Nanobody candidates against an Immunity protein 40 domain-containing protein

The target is an Immunity protein 40 domain-containing protein from Deminuibacter soli; the sequence used here may be only one domain of it.

Target sequence: MQLMNFYAARIPILGGDIYECTNNVMSSNYDNWYCDKLPGEATDEFLNRSIMKSKNYIEAYQNKDPDKIFFVLVPAI

Starting nanobody, the first reference: EVQLLESGGGLVQPGGSLRLSCAASGRTFSLAEMGWFRQAPGKGREFVATINWIDGSTYYGDSVKGRFTISRDNSKNTAYLQMNSLRAEDTAVYYCAASRLLLTLPYLPAGYAYWGQGTQVTVSS

Backbone model:
């Protein structure tokens, strides 16, 4: 899974956006997810939670029409 | 899944030019980004360039801006890196990389799931 590369690099995922390709035009459909660090959350806890949230969101989303859906990923930097 | 095959590396004099190719095969119709990284001996992997596979927009690393051009040919599922005005510091193994995700930070190697084996570029002084 591509998101495991972010885990290995220890880069949390802040969220993402969904784009649809219609007639070769990419546009946001305004669906999104985000994962902010919680008060008192350890860095490793946030890393794990943010990666898992992104994975779960993408996997649940793709059961609609995966060939016209593209995810934009927003890593923490 | 997706396989990436680089070609076009070699030995070139300073100030010369070289064109790298990266042919993608397998399930290529949903690729979103394709790009190039390089690694010189004893150094980390450096971002070179990326192209949005859908709209063709490009992004370059500061060290190559103005000298390198990334492009694509949809009919061949191939990305190209035209390298002009080559310098000794451009000597590296060049890796093609691809992602099914659109990337807000395309310079991060973590964003790319598919990698080629690399092709050596040597700029002799």
């Amino acid at each position: 899974m591509q998101l495991m590369n972010f885990y290995a690099a220890r880069i949390p995922i802040l969220g993402g956006d969904i784009y649809e390709c219609t007639n070769n035009v990419m546009s946001s459909n305004y669906d999104n997810w985000y994962c902010d660090k919680l008060p008192g959350e350890a860095t490793d806890e946030f890393l794990n939670r943010s990666i898992m949230k992104s994975k779960n969101y993408i996997e649940a989303y793709q059961n609609k029409d995966p060939d016209k859906i593209f995810f934009v990923l927003v890593p923490a930097i | 899944e997706v396989q990436l095959l680089e070609s076009g590396g070699g030995l070139v004099q300073p100030g010369g030019s070289l064109r790298l190719s990266c042919a993608a095969s397998g399930r290529t119709f949903s690729l979103a980004e394709m790009g190039w990284f390089r690694q010189a001996p004893g150094k980390g992997r450096e971002f070179v360039a990326t192209i949005n596979w859908i709209d063709g927009s490009t992004y370059y690393g500061d060290s190559v801006k103005g000298r390198f051009t990334i492009s694509r040919d949809n009919s061949k599922n191939t990305a190209y890196l035209q390298m002009n005005s080559l310098r000794a510091e451009d000597t590296a193994v060049y890796y093609c990389a691809a992602s099914r995700l659109l990337l807000t930070l395309p310079y991060l190697p973590a964003g790319y799931a598919y990698w080629g084996q690399g092709t050596q570029v040597t700029v002799s002084s």

All structures on this page are computed models, and every change in binding is a model's prediction, not something seen in an experiment. Residues are counted sequentially along each chain as shown.

The first candidate carries S30A, A110Y and A113V. In the reference, S30 in CDR1 only grazes the target's F70. In CDR3, A110 sits against the target's N5 and F6, and A113 against its Q2. The candidate is far inferior by the score, and the reference stays. The model finds no reliable placement for it, so its new contacts can't be read. Tyrosine and valine are bulkier than the alanines they replace, and crowding is a possible cause, but the three mutations are not separated.

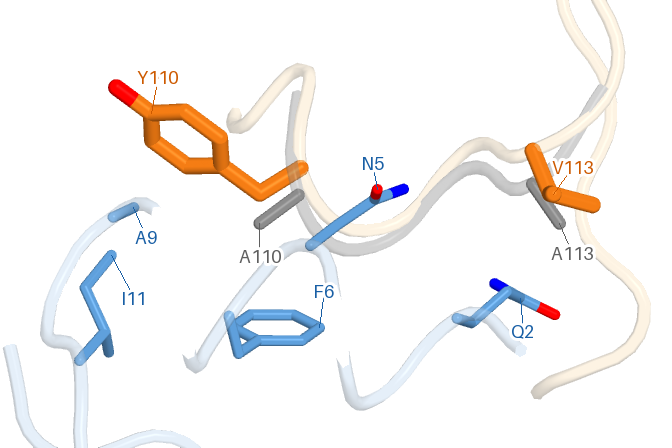
Close-up of A110Y and A113V, with the old side chains in gray, the new ones in orange and the target's Q2, N5, F6, A9 and I11 in blue. Only one of the repeated predictions is pictured each time, with dashes for its possible hydrogen bonds; the text counts only contacts that most of the models share.

The next candidate has a single mutation, L101Y, in CDR3. L101 touches Q2 and L73 of the target. With tyrosine there, predicted binding is stronger, and this candidate becomes the reference. Y101 reaches Q2, L3, I58, F71 and L73. Nearby, the binder's T104 gains backbone-to-backbone hydrogen bonding with L73 and a contact with V74. The likely reason is size: a large aromatic ring covers more of this mostly hydrophobic patch than leucine does.

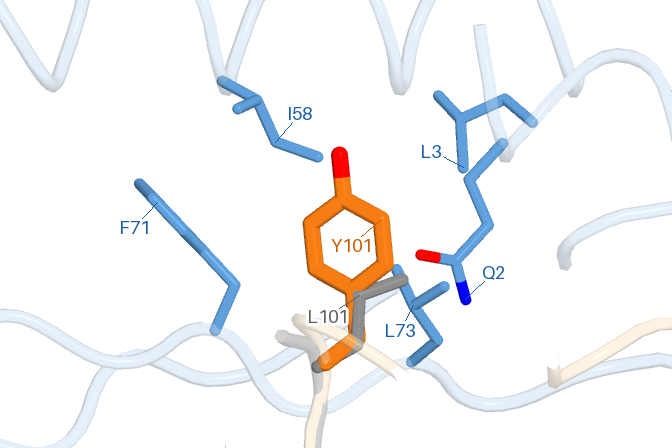
Close-up of L101Y with the target's Q2, L3, I58, F71 and L73.

L102Y changes the neighboring CDR3 residue. L102 pairs through its backbone with the target's F71 and L73, while its side chain rests on V72. Computed binding goes down, and the reference is kept. Y102 holds on to both backbone pairings and touches M26 and F70 as well as V72. The contact list grows while the prediction worsens, so the contacts don't explain this result.

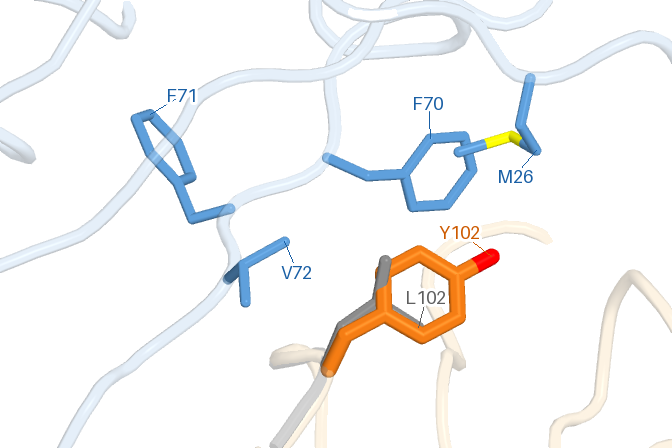
Close-up of L102Y with the target's M26, F70, F71 and V72.

Another candidate combines L102K, A110R and A113S. The reference residues are L102, with its backbone pairing to F71 and L73 and its contact with V72; A110, against N5 and F6; and A113, against Q2. The modelled interface deteriorates badly, and the candidate is dropped. No dependable pose comes out, so there are no new contacts to describe. Two positive charges next to hydrophobic residues such as V72 and F6 are a plausible cause, though the trio can't show which mutation matters most.

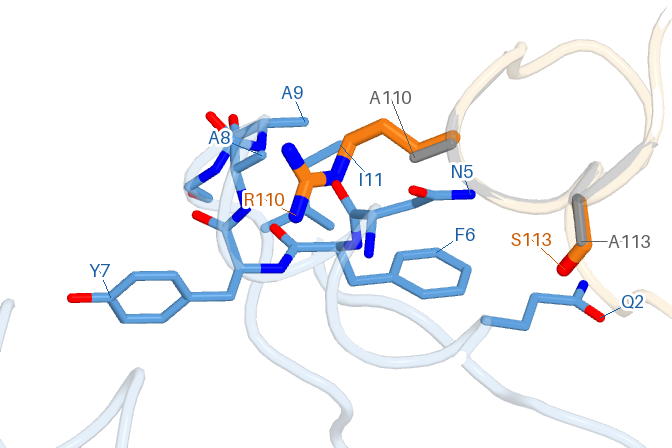
Close-up of A110R and A113S, with the variant laid onto the earlier design's pose, beside the target's Q2, N5, F6, Y7, A8, A9, R10 and I11.

I54V, A110M and A113G are tried together. I54, in CDR2, lies against M26 and F70 of the target; A110 meets N5 and F6, and A113 meets Q2. The set is expected to reduce affinity, and the reference does not change. V54 touches C21 in addition to M26 and F70. M110 reaches N5, F6, A9 and I11, and its backbone hydrogen-bonds to N5. G113 is left with only marginal contact to Q2 and N5. Elsewhere, T104 loses its backbone pairing with L73 and its contact with V74, and L108 loses P75. It may be that the longer methionine gains surface at one end of the loop at the cost of the other, but the mutations are not isolated.

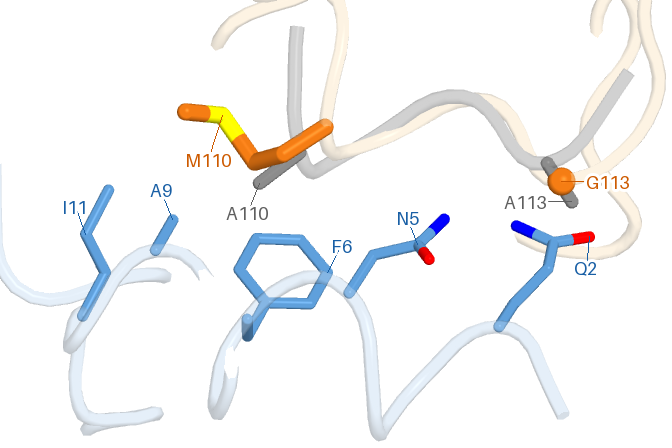
Close-up of A110M and A113G with the target's Q2, N5, F6, A9 and I11.

G111S puts a side chain on a CDR3 glycine whose backbone hydrogen-bonds to the target's Q2. By the score this candidate is far inferior, and it is not adopted. S111 still makes the backbone bond to Q2. The losses are further along the loop: T104 gives up its backbone pairing with L73 and its contact with V74, and L108 trades P75 for I77. Glycine has no side chain, so even a small one like serine's may be enough to disturb the loop.

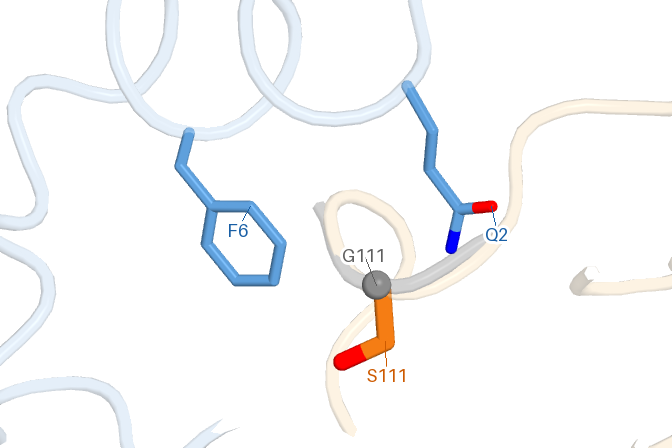
Close-up of G111S with the target's Q2 and F6.

L102H returns to the residue that pairs with F71 and L73 through its backbone and covers V72 with its side chain. Predicted binding is much weaker, and the reference stands. The model gives no trustworthy pose, so the fate of those contacts is unknown. Histidine is more polar than leucine, which probably suits a hydrophobic neighbor like V72 less well.

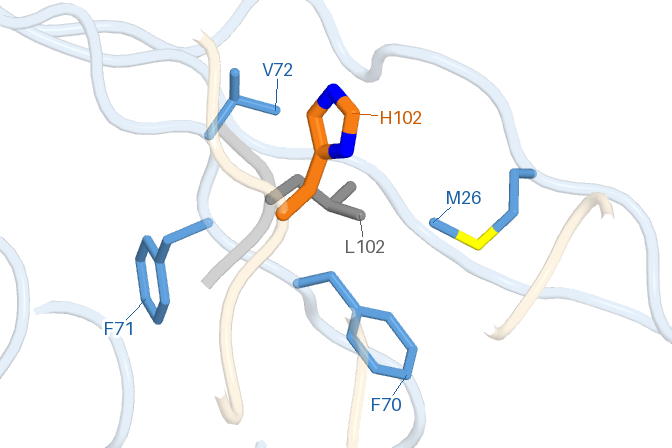
Close-up of L102H, with the variant laid onto the earlier design's pose, beside the target's M26, F70, F71 and V72.

The following candidate joins I54L, Y101S and T104V. I54 contacts M26 and F70. Y101 spreads over Q2, L3, I58, F71 and L73. T104 pairs with L73 through its backbone, makes a second hydrogen bond from its side chain to the backbone of L73, and touches V74. The computed binding drops sharply, and the reference remains. Again the model does not settle on a pose. Serine is far too small to cover what the tyrosine covers, which may account for much of the loss, but this trio alone can't prove it.

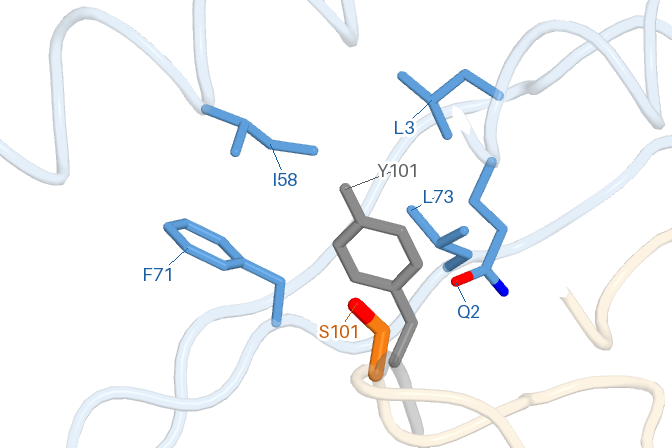
Close-up of Y101S, with the variant laid onto the earlier design's pose, beside the target's Q2, L3, I58, F71 and L73.

S99F replaces a small polar CDR3 residue that hydrogen-bonds to the target's Q2. The modelled interface is much worse for it, and the mutation is not kept. F99 lies against N5, F6 and L73 instead, and the hydrogen bond is gone. D55 gains M26, and the backbones of A110 and G111 gain hydrogen bonds to N5. In exchange, Y101 loses Q2, L108 loses P75 and A110 no longer rests on N5. The large ring appears to claim space its neighbors were using.

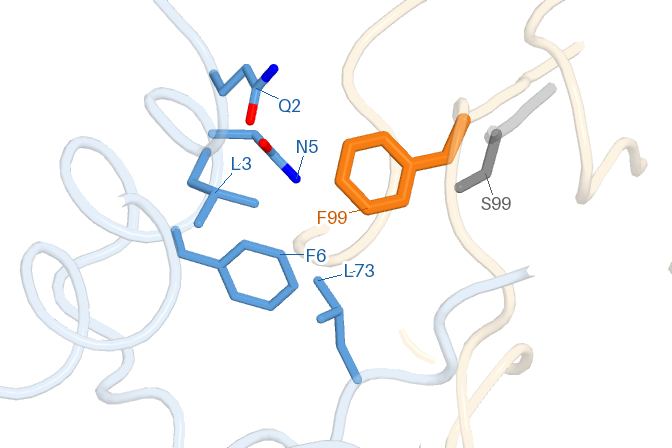
Close-up of S99F with the target's Q2, L3, N5, F6 and L73.

L102V, T104S and L108K come as a set. L102 has its backbone pairing with F71 and L73 and its contact with V72; T104 has its two kinds of hydrogen bond to L73 and its contact with V74; L108 lies on I11 and P75. The candidate is inferior by the score, so the reference holds. V102 and S104 keep every contact of the residues they replace. K108 does not: it touches only I77. A charged side chain is a poorer match for I11 and P75 than leucine, which makes L108K the likelier culprit, though not a proven one.

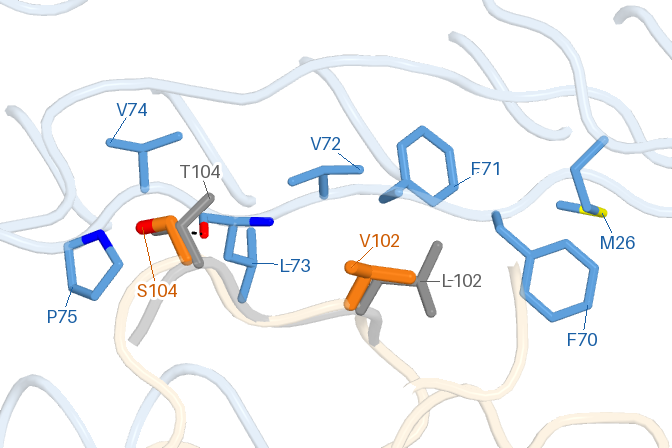
Close-up of L102V and T104S with the target's M26, F70, F71, V72, L73, V74 and P75.

T104V tests one CDR3 position alone. T104 bonds to L73 twice over, backbone to backbone and from its side chain to the target's backbone, and it also touches V74. The mutation is expected to reduce affinity, and it is set aside. V104 keeps the backbone pairing and the contact with V74 but not the side-chain bond. Valine is close to threonine in size and has no hydroxyl, so the missing hydrogen bond is the probable reason.

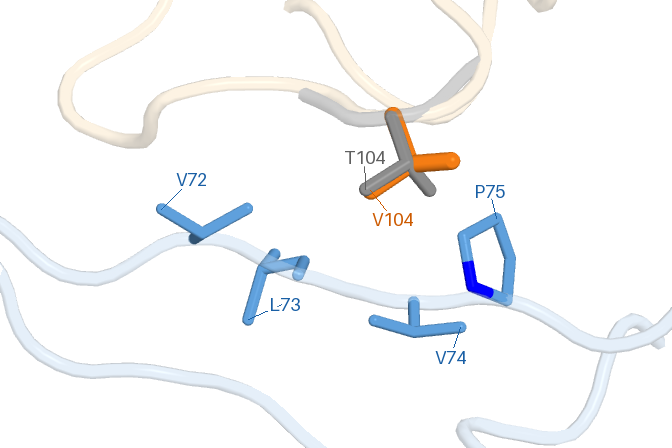
Close-up of T104V with the target's V72, L73, V74 and P75.

I54L is a small change in CDR2, where I54 lies against M26 and F70. The prediction is about level with the reference, which is retained. L54 keeps M26 and loses F70, while L108 gains I77. The two side chains are equal in size and both hydrophobic, which fits a result this close.

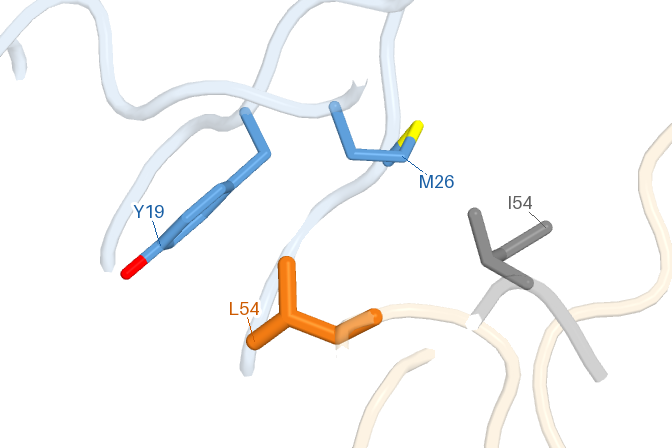
Close-up of I54L, with the old binder laid onto the new pose, beside the target's Y19 and M26.

T104Y puts a large aromatic residue at the position that bonds to L73 through both backbone and side chain and touches V74. Predicted binding is weaker, and the reference is unchanged. Y104 still pairs through its backbone with L73 and still meets V74, but the side-chain bond to L73 is absent. Tyrosine does have a hydroxyl, but on a much larger side chain, and in the model it doesn't replace threonine's bond.

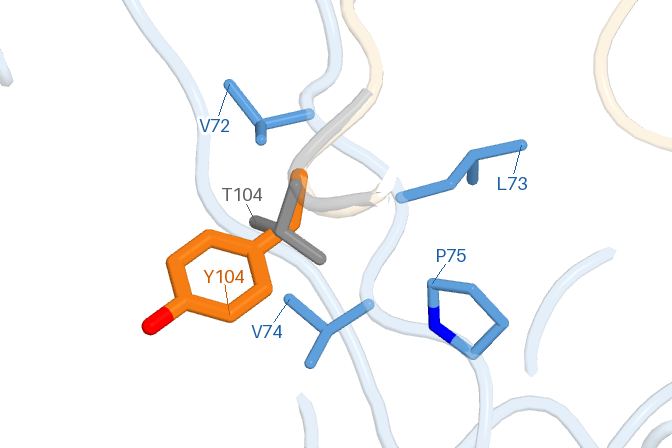
Close-up of T104Y with the target's V72, L73, V74 and P75.

L31I, I54P and A113D are made together. L31, in CDR1, is at the fringe of F70; I54 covers M26 and F70; A113 touches Q2. Computed binding goes up, and this triple mutant is the new reference. I31 remains at the fringe of F70. P54 touches C21, M26 and F70, and its neighbor D55 gains M26. D113 has only a slight contact with N5. Around Q2 the bonds are rearranged: Y101 gains a hydrogen bond to it, while S99 and the backbone of G111 lose theirs. The broader contact at P54 may contribute, but no candidate separates the three, so the credit is shared.

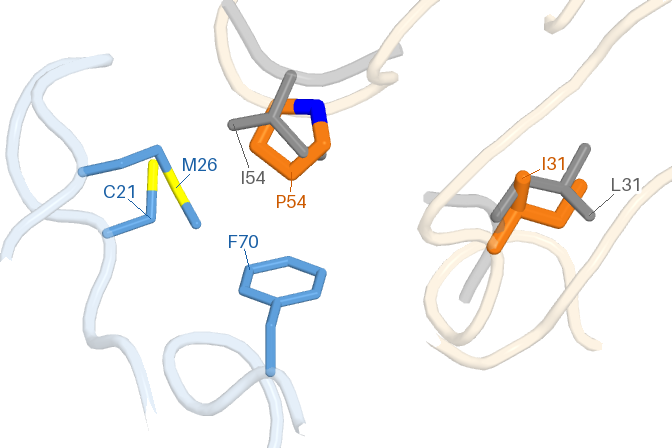
Close-up of I54P and L31I with the target's C21, M26 and F70.

Y112L changes a CDR3 residue whose listed contact is a hydrogen bond from its backbone to the target's N5. By the score the candidate is far inferior, and the reference stays in place. L112 makes the same backbone bond, and L103 even gains a contact with L73. The target contacts therefore don't explain the drop. One possibility is that the tyrosine ring helps hold the nanobody's own loop in shape.

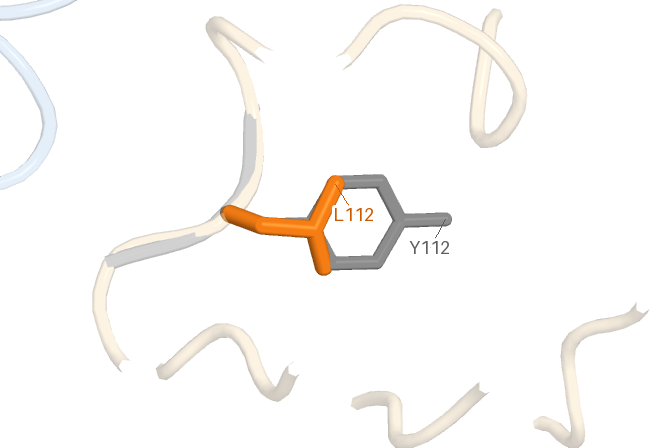
Close-up of Y112L, where no target residue is close enough to be drawn.

Y101W swaps one large aromatic residue for another. Y101 hydrogen-bonds to Q2 and lies over L3, I58, F71 and L73. The prediction barely moves, and the reference is kept. W101 covers Q2, L3, I58, F71 and L73 but has no hydrogen bond to Q2. The bigger ring system seems to make up for the lost bond.

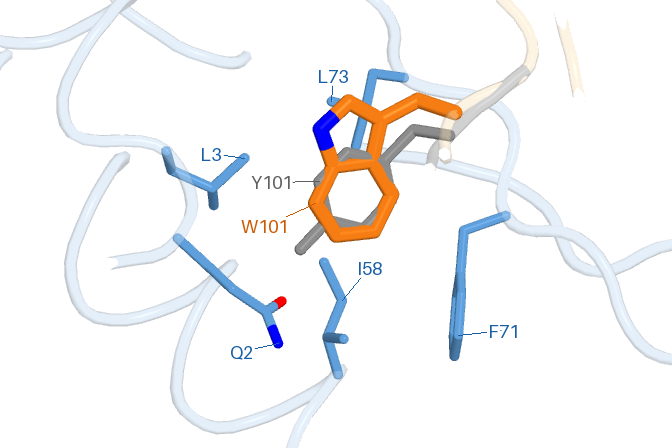
Close-up of Y101W with the target's Q2, L3, I58, F71 and L73.

Y101I places a smaller, non-aromatic side chain at the same point, where the tyrosine bonds to Q2 and covers L3, I58, F71 and L73. The modelled interface deteriorates severely, and the mutation is rejected. I101 meets only Q2, F71 and L73. S99 regains its hydrogen bond to Q2, and L102 touches Y19 and M26, but L102 and T104 both lose their backbone pairing with L73, and D55 loses M26. Isoleucine is probably too small to fill the tyrosine's place.

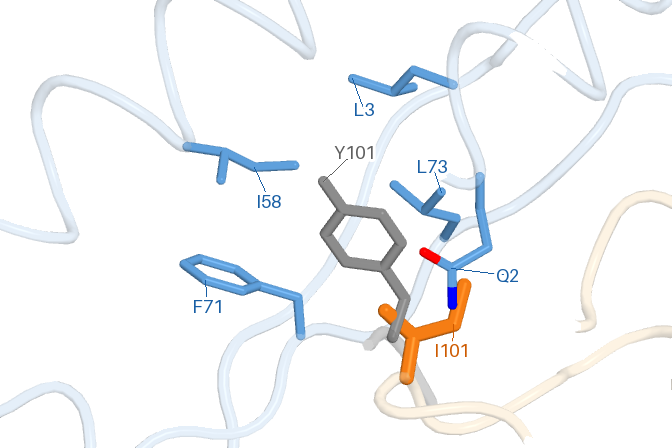
Close-up of Y101I with the target's Q2, L3, I58, F71 and L73.

L102A, T104V and G111S are combined in one candidate. L102 covers F70 and V72 and pairs through its backbone with F71 and L73. T104 bonds to L73 through backbone and side chain and meets V74. G111 is just within reach of F6. Predicted binding is far weaker, and the reference survives. The model offers no dependable pose. T104V and G111S each lowered the prediction when tried alone on an earlier reference, so a poor result is no surprise; what L102A adds is unknown.

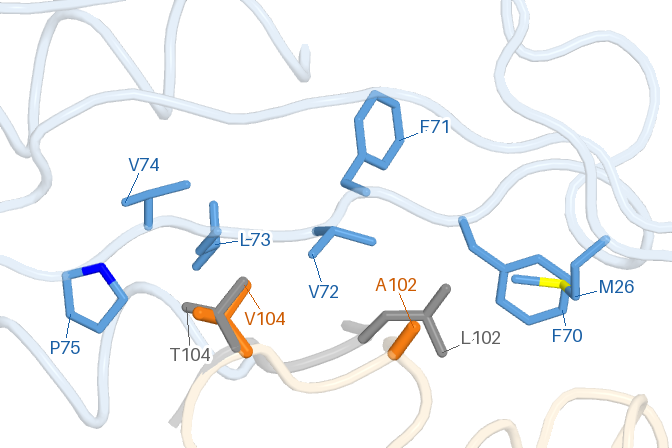
Close-up of L102A and T104V with the target's M26, F70, F71, V72, L73, V74 and P75.

E33L is a CDR1 mutation at a residue with no steady contact to the target. The candidate is superior by the score and replaces the reference. L33 has no steady contact either. Nearby, L103 gains L73 and L102 loses F70, an even trade that doesn't account for the gain. Exchanging a negative charge for a hydrophobic side chain may help the nanobody hold its loops in place, but that is a guess.

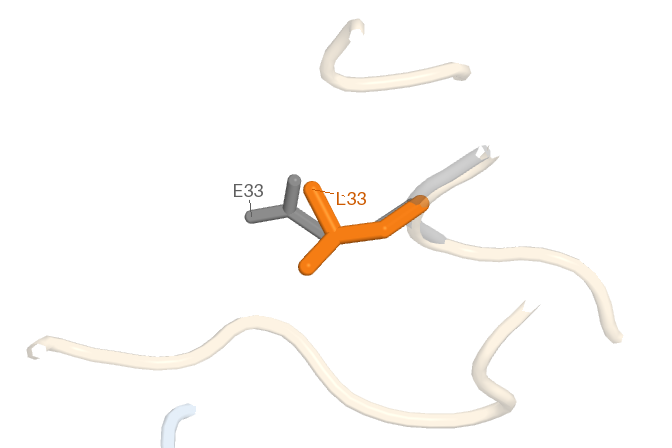
Close-up of E33L, where no target residue is close enough to be drawn.

This E33L candidate is the best of the series, and its predicted binding is far stronger than that of the starting nanobody. It differs from the start by L31I, E33L, I54P, L101Y and A113D.

Best design: EVQLLESGGGLVQPGGSLRLSCAASGRTFSIALMGWFRQAPGKGREFVATINWPDGSTYYGDSVKGRFTISRDNSKNTAYLQMNSLRAEDTAVYYCAASRYLLTLPYLPAGYDYWGQGTQVTVSS

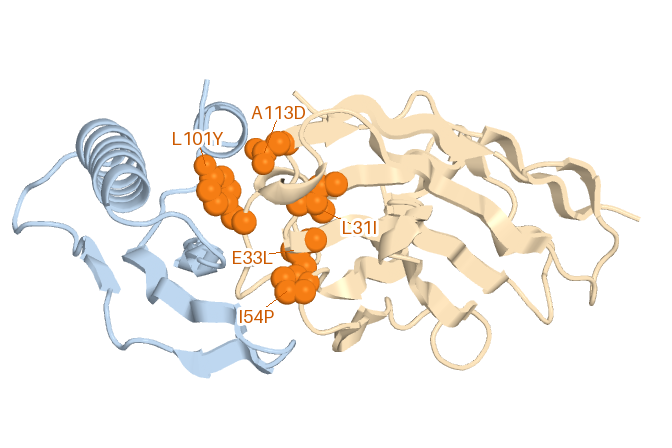
The whole final complex, with the target in pale blue, the nanobody in pale orange and the side chains that differ from the start as orange spheres.

What the predictions favor is a CDR3 that lies along the target's strand from F70 to P75 and also reaches Q2 and N5 near its N-terminus. Position 101 calls for a large aromatic side chain: tyrosine improves on leucine, tryptophan matches tyrosine, and isoleucine is far worse. Position 104 favors threonine, whose side chain bonds to the backbone of L73; valine and tyrosine both lose that bond and score lower. Serine appears to keep it, but was only tried in a losing set.

Leucine is the best residue seen at 102, where the backbone pairs with F71 and L73. Tyrosine and histidine are worse there, and lysine, valine and alanine appear only in losing combinations. Positions 105 and 108 supply hydrophobic contact near P75 and I77. L105 is never varied, and a lysine at 108 belongs to a losing set, so a charge there looks unwise.

In CDR2, position 54 suits a hydrophobic residue facing M26. Isoleucine and leucine are about equal, and proline is part of a winning trio, without proof that it is the cause. In CDR1, leucine is favored over glutamate at 33, for reasons the contacts don't show.

Several CDR3 positions tolerate little. The predictions favor keeping S99 small and polar, G111 without a side chain, and Y112 as it is, since the one replacement tried alone at each is far worse. A110 is best left alone for now: tyrosine, arginine and methionine all sit in losing sets, though never by themselves. At 113, aspartate belongs to a winning set, while valine, serine and glycine belong to losing ones, so its own effect remains open. The main things to avoid are positive charge against the hydrophobic strand, small side chains at 101, and added bulk at 99 or 111.